# Minibinder variants against a protocadherin beta-6 cadherin domain

A phenylalanine on a beta strand marked the binding site on this cadherin domain of mouse protocadherin beta-6, amid aliphatic residues, histidines, glutamines and arginines.

Target sequence: IRYSIPEETESGYLVAHLAKDLGFRVGELATRRARIHHRGNKELLQLDVETGNLLLKEKPDREALCGATEPCVLHFQIILENPVQFFQTELQLTDINDHSPEF

Starting minibinder, 66 residues: MYEYNVELVRQQLPPDEFERFIGIARPFIREEAARAKSPEEMEELRLFILDIIRLYRRQVAAEANQ

Backbone model:
């Protein structure tokens, strides 16, 4: 699953209803001690296991996260226990100047 | 490299635990190994695999303690 947000999105933004998108009941993430892991900045995203929502914890710094790389796509994983399970998820930071969903 | 990371898992687990773990993790390891382009990214993947192996072994211990 890939989510997309503009690069200047402010902290607190609801990125996704992650539990729903992965097919889990809301309480299931808390019961299975779900956690988020990603390369680089671990302070960017927060998984709220009580609501099942993925939130933006701080405003992204595209240059620090991606440098000159295009497209800017961040990879993170959701890890659950009992049983151990992994889900790969991607977050793309889009260029505000472009505003282009065109490809 | 995918095979390098699979061998890392094999070295960390008994054969029966290896088979269970790799059945769960193979798609993840394959995709992440293909995306690791720098020595830093390869090292981060290695450390993460070791961490999830540790979680898996905790699960196995909990199952034995039913």
């Amino acid at each position: 699953i890939r989510y997309s947000i503009p690069e200047e999105t402010e902290s607190g933004y609801l990125v996704a209803h992650l539990a729903k998108d992965l097919g889990f009941r809301v309480g299931e993430l808390a019961t299975r001690r779900a956690r988020i892991h990603h390369r680089g900045n671990k302070e960017l995203l927060q998984l709220d296991v009580e609501t099942g929502n993925l939130l933006l914890k701080e405003k992204p710094d595209r240059e620090a996260l991606c440098g000159a790389t295009e497209p800017c796509v961040l990879h993170f994983q959701i890890i659950l226990e009992n049983p151990v399970q992994f889900f790969q998820t991607e977050l793309q930071l889009t260029d505000i100047n472009d505003h282009s969903p065109e490809f | 490299m995918y095979e390098y990371n699979v061998e890392l898992v094999r070295q960390q687990l008994p054969p029966d635990e290896f088979e269970r773990f790799i059945g769960i993790a193979r798609p993840f390891i394959r995709e992440e190994a293909a995306r690791a382009k720098s020595p830093e990214e390869m090292e981060e993947l290695r450390l993460f695999i070791l961490d999830i192996i540790r979680l898996y072994r905790r699960q196995v211990a909990a199952e034995a303690n039913q």

The starting binder met the target with its second and third helices, setting Ile24, Ala25 and Ile52 against that phenylalanine, target Phe86. Each variant made one replacement in the running best. All structures and binding effects were computed, and none was tested by experiment.

Variant 1. The binder with R35L was a stronger predicted hit than the starting design. On helix 2, binder Arg35 had rested against target His75 and hydrogen-bonded to it. Leucine lay against both His75 and target Arg39, and new hydrogen bonds joined binder Glu31 to His75 and the binder's Pro27 backbone to target Gln88. A nonpolar side chain seemed to suit this spot, and R35L was carried forward.

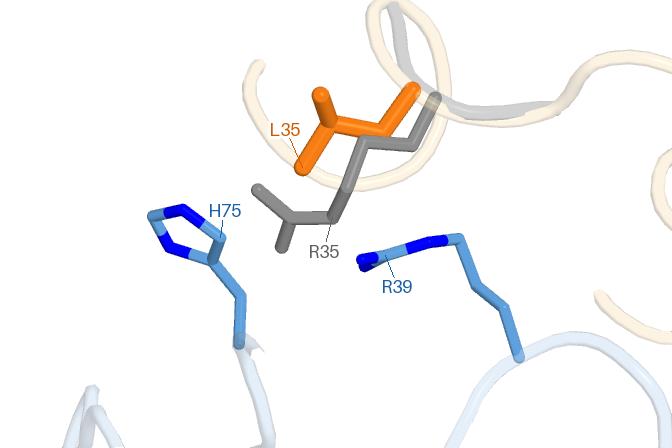
R35L beside target Arg39 and His75, with the old binder laid onto the new pose, the old side chain gray, the new one orange and target residues blue. In every panel, a dashed line is a polar contact in that particular model; the text goes by what most predictions agree on, which may be fewer bonds.

Variant 2. With I52V, the binder's modeled hold on the target was about the same. Valine on helix 3 touched target Phe86 as isoleucine had, which suggested that the extra carbon added little. The replacement was not kept.

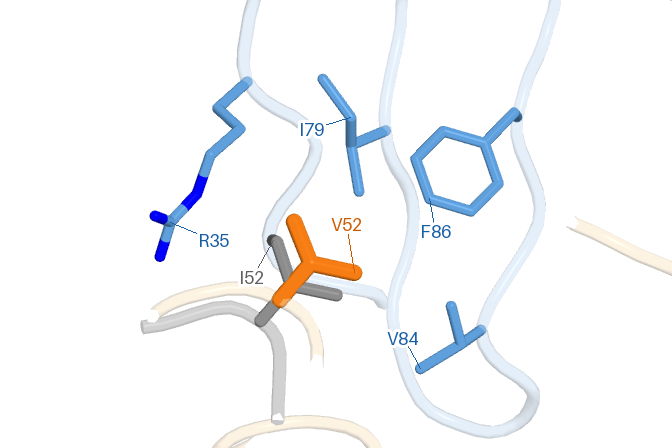
I52V with target Arg35, Ile79, Val84 and Phe86.

Variant 3. The E32R change hurt predicted binding. Binder Glu32, on helix 2, had formed a salt bridge with target Arg39 and a hydrogen bond to target Gln77, whereas the variant could not be placed reliably on the target. Reversing the charge probably turned an attraction to Arg39 into a repulsion.

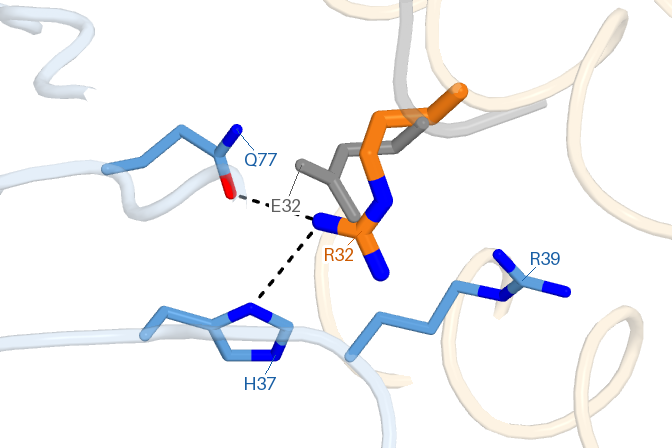
E32R with target His37, Arg39 and Gln77.

Variant 4. On this prediction, A25R would make binding far weaker. The methyl group of binder Ala25, on helix 2, had sat against target Phe86, and with arginine no dependable bound arrangement emerged. There was probably too little room beside the ring for a long, charged side chain.

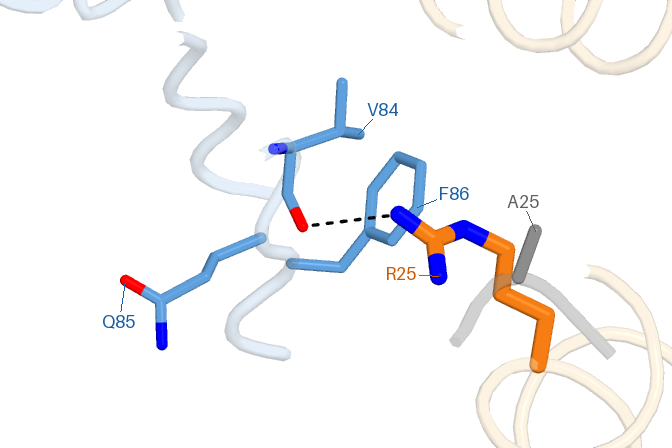
A25R with target Val84, Gln85 and Phe86.

Variant 5. The modeled complex bearing E31Q was about as tight as the running best. Binder Glu31, on helix 2, had hydrogen-bonded to target His75 and Gln88, while glutamine simply leaned on Gln88. Those bonds apparently gave little net benefit, as is common where water competes for polar groups. Glu31 stayed.

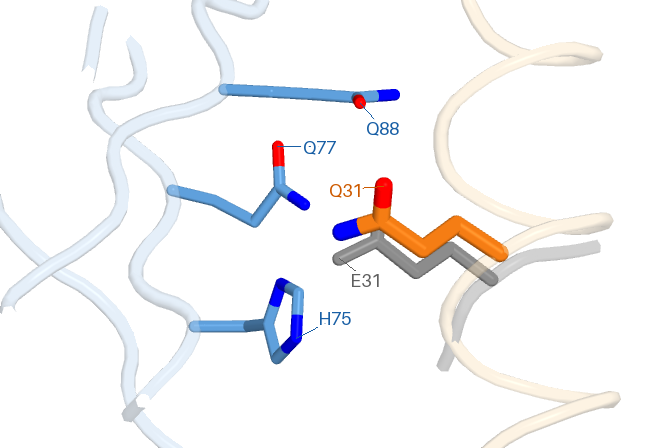
E31Q with target His75, Gln77 and Gln88.

Variant 6. Introducing Y56F left the computed affinity essentially unchanged. Binder Tyr56, on helix 3, had lain against target Val84, which phenylalanine only grazed. Neither the hydroxyl nor that contact seemed to matter much, and the tyrosine was retained.

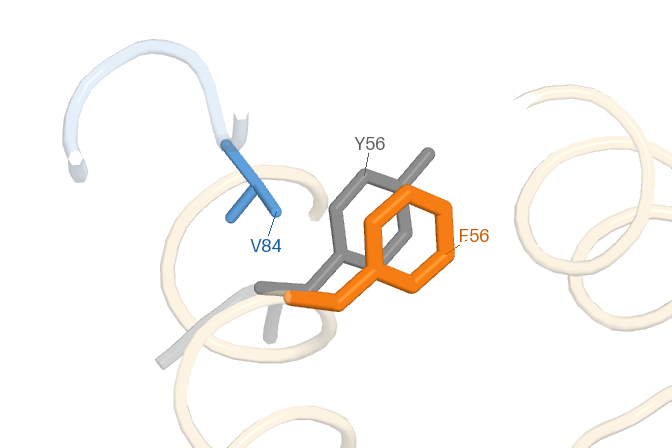
Y56F with target Val84.

Variant 7. The binder with D51Q was a weaker predicted hit than the running best. Binder Asp51, on helix 3, had made a salt bridge with the target's Arg35, and with glutamine the binder's placement became uncertain. A neutral amide cannot balance the charge of an arginine, which plausibly explained the loss.

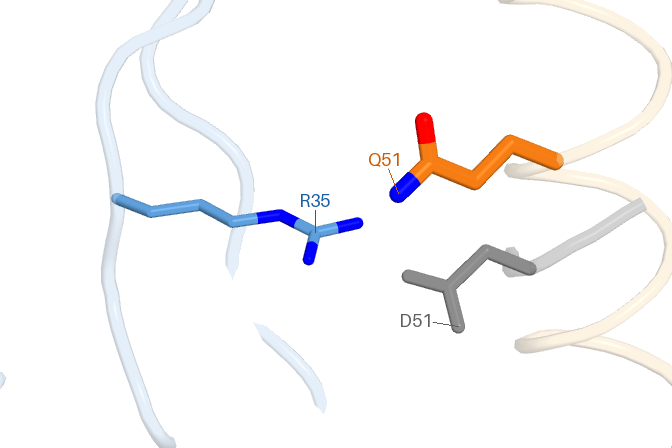
D51Q with target Arg35.

Variant 8. With I24G, the binder's predicted hold loosened. Binder Ile24, on helix 2, had covered part of target Phe86, and the glycine variant gave no trustworthy complex. Lost nonpolar contact may have been responsible, as may glycine's tendency to destabilize a helix.

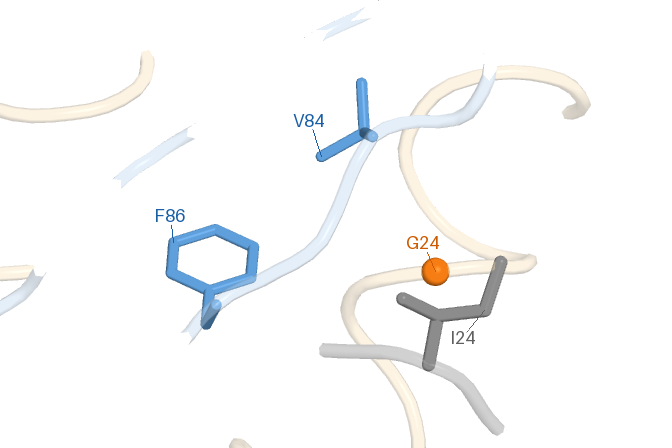
I24G with target Val84 and Phe86.

Variant 9. The R58W change was computed to hurt binding. Binder Arg58, on helix 3, had stood near another positive charge, target Arg33, yet replacing it with tryptophan left the binding geometry unresolved. Removing a repulsion would ordinarily help, so the contacts did not explain this result.

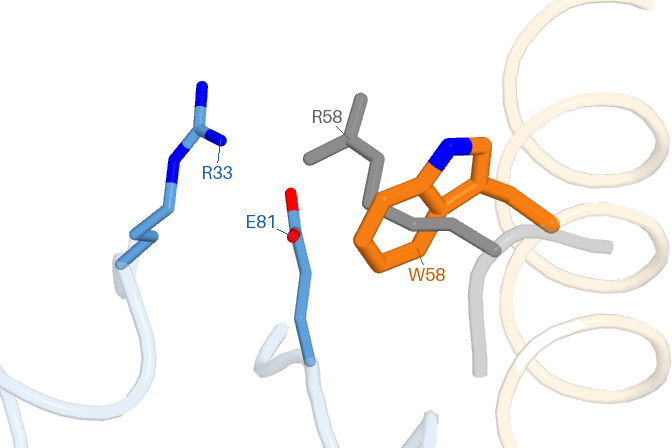
R58W with target Arg33 and Glu81.

Variant 10. F28M was predicted to make binding stronger. Methionine on helix 2 touched target Gln77 and Phe86, just as phenylalanine had. Nearby, binder Glu31 gained a hydrogen bond to Gln77 and contact with target Gln88, although it also approached the like charge of target Glu90, and binder Tyr56 parted from target Val84. The slimmer, more flexible side chain may have let the helix settle better against the strands. F28M joined R35L in the running best.

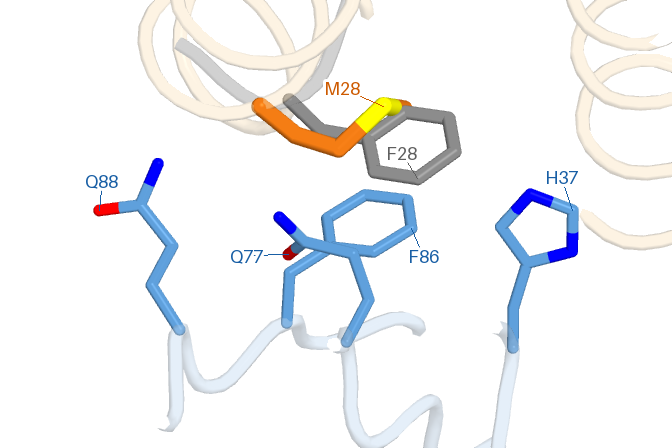
F28M with target His37, Gln77, Phe86 and Gln88.

Variant 11. The complex bearing E32Y was expected to be looser than the running best. Tyrosine hydrogen-bonded to target His37 and lay against target His37, Arg39 and Gln77, but gave up the glutamate's salt bridge to Arg39 and hydrogen bond to Gln77. Binder Glu44 also lost its bond to the backbone of target Asn41. Together with E32R, this suggested that binder position 32 needed its negative charge more than added surface.

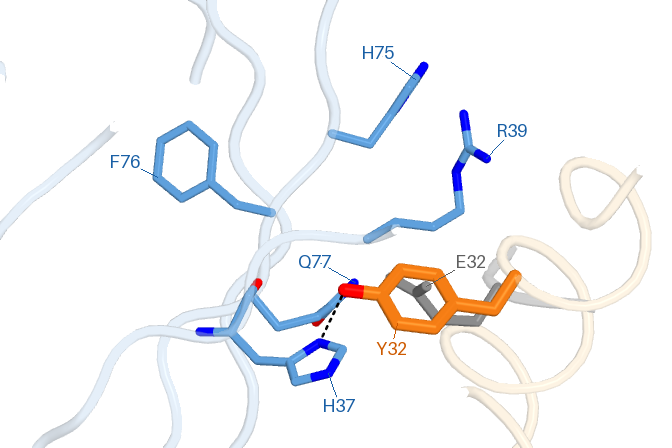
E32Y with target His37, Arg39, His75 and Gln77.

Variant 12. Introducing A25W greatly decreased the predicted affinity. Where alanine had fitted against target Phe86, tryptophan yielded no credible docked structure. An aromatic side chain had now fared as poorly as a charged one, pointing to size as the likely problem.

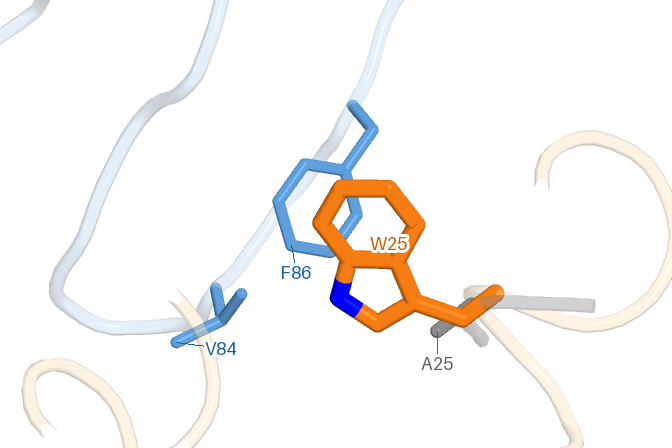
A25W with target Val84 and Phe86.

Variant 13. The binder with F48R was modeled as a far weaker hit than the running best. Binder Phe48, on helix 3, had rested on target His37 and Ile79, and the arginine variant could not be positioned with any certainty. A charged group was probably a poor cover for that patch, particularly with target arginines nearby.

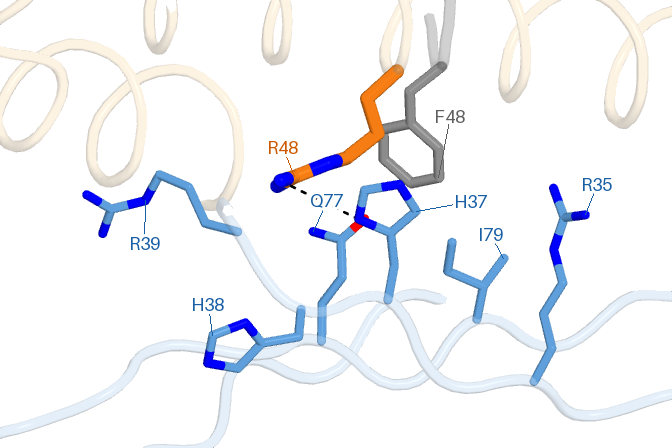
F48R with target Arg35, His37, Arg39 and Ile79.

Variant 14. With Q59L, the binder's computed hold loosened sharply. Binder Gln59, on helix 3, had touched target Pro83 and hydrogen-bonded to the backbone of Val84 in the same loop. Leucine gave no reliable bound model, perhaps because its side chain could not supply that anchoring bond.

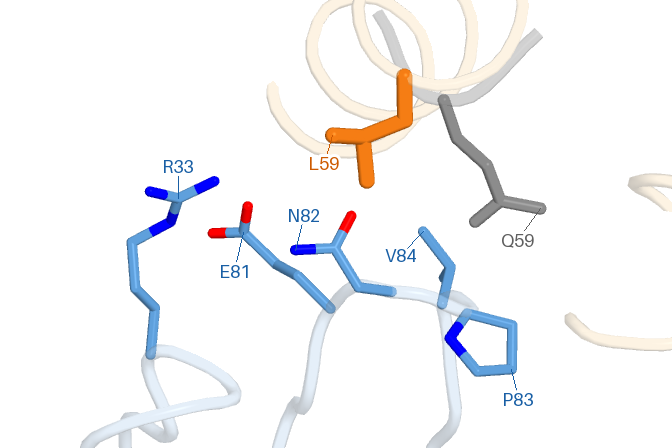
Q59L with target Glu81, Asn82, Pro83 and Val84, the variant laid onto the earlier design's pose.

Variant 15. The Q59M change hurt modeled binding. Methionine reached target Glu81 and Val84, but lacked the backbone hydrogen bond and the contact with target Pro83. Elsewhere, binder Glu31 lost its bond to target Gln77, and binder Leu35 and Ile52 drew away from target Arg39 and Ile79, respectively. Both nonpolar replacements thus implicated glutamine's amide as the useful feature.

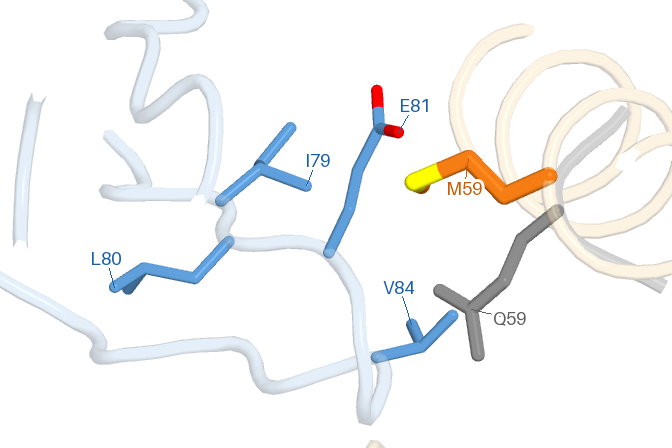
Q59M with target Ile79, Glu81 and Val84, the old binder laid onto the new pose.

Variant 16. On this prediction, L35D would make binding weaker. Aspartate stayed against target Arg39 and formed a salt bridge with it, but no longer touched target His75. Binder Glu44 also lost its hydrogen bonds to the backbone of target Gly40 and Asn41. Leucine had now outperformed side chains of either charge, possibly because it spanned both Arg39 and His75.

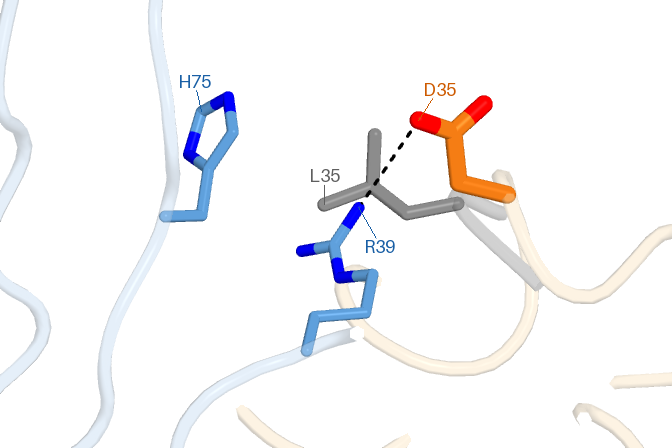
L35D with target Arg39 and His75.

Variant 17. The predicted complex bearing F48S was far looser than the running best. Serine replaced the ring that had covered target His37 and Ile79, and no convincing binding mode was found. Large losses with both a small polar residue and a long charged one suggested a need for hydrophobic bulk here.

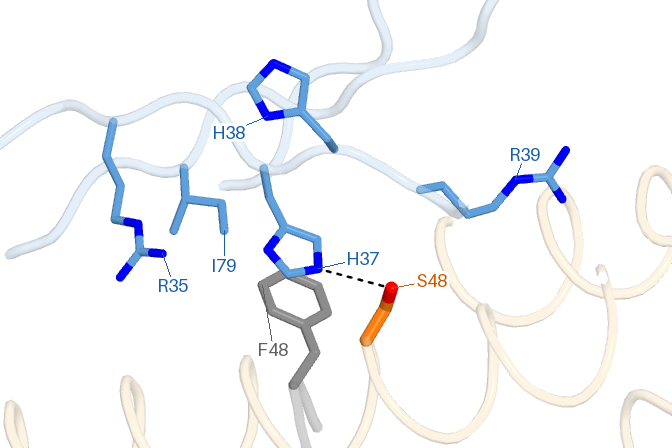
F48S with target Arg35, His37, Arg39 and Ile79.

Variant 18. Introducing D51I decreased the computed affinity. The salt bridge to target Arg35 disappeared, and isoleucine found no lasting partner on the target. Binder Met28 also left target Phe86, while binder Glu31 and Glu44 lost their respective hydrogen bonds to target Gln77 and the Asn41 backbone. As with D51Q, the missing charge pair was the likeliest cause.

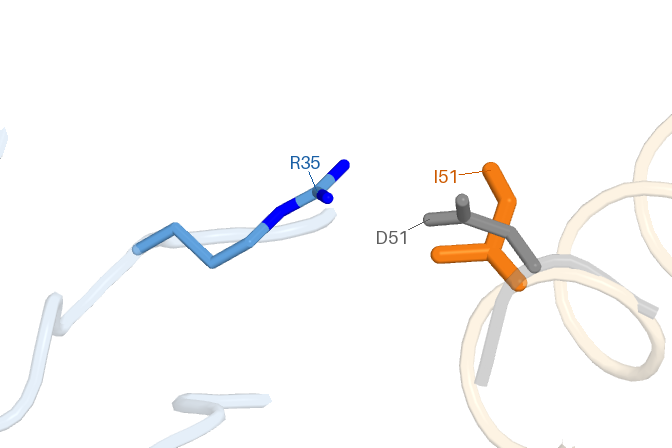
D51I with target Arg35.

Variant 19. The binder with I52G was a far stronger predicted hit than the running best. Binder Ile52 had pressed on target Ile79 and Phe86, whereas glycine scarcely brushed Phe86. New contacts formed around it: binder Phe21 with Phe86, binder Ile24 with target Val84, and binder Phe48 with target Gln77. Binder Glu31 lost its hydrogen bond to target Gln88. Removing the side chain may have made room for a closer fit, which the small trim to valine had not. I52G was kept.

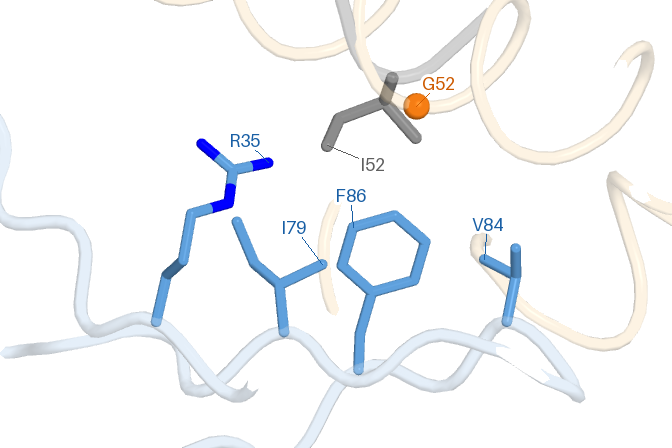
I52G with target Arg35, Ile79, Val84 and Phe86.

The best design overall was R35L + F28M + I52G. It was predicted to bind far better than the start, and its interface was modeled with confidence.

Final sequence: MYEYNVELVRQQLPPDEFERFIGIARPMIREEAALAKSPEEMEELRLFILDGIRLYRRQVAAEANQ

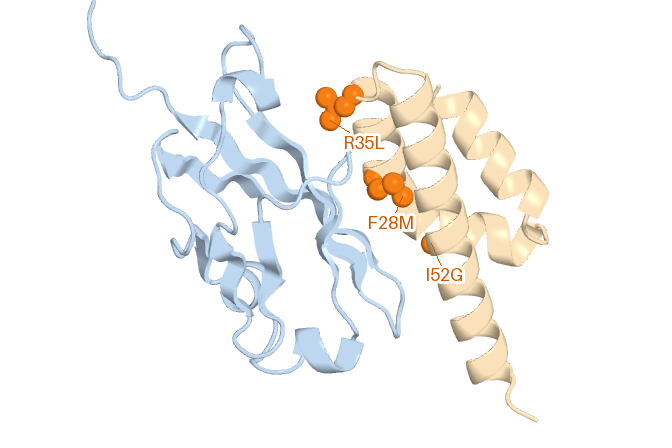
The whole final complex, with the target pale blue, the binder pale orange and the side chains that differ from the start as orange spheres.

The predictions favored a nonpolar but uncrowded seat for target Phe86, built from binder Phe21, Ile24 and a flexible Met28, with a small alanine at 25 and glycine at 52. They also favored binder Phe48 over target His37 and Ile79, and binder Leu35 across target Arg39 and His75. The preferred polar anchors were binder Glu32 paired with target Arg39, binder Asp51 paired with target Arg35, and binder Gln59 bonded to the backbone of target Val84. Binder positions 31 and 56 tolerated conservative replacements.

The binder changes most to avoid, by predicted cost, were bulk at 25, a polar or charged residue at 48 and leucine at 59. The predictions also disfavored losing the acid at 32 or 51, and placing glycine at 24, a charged residue at 35, tryptophan at 58 or methionine at 59.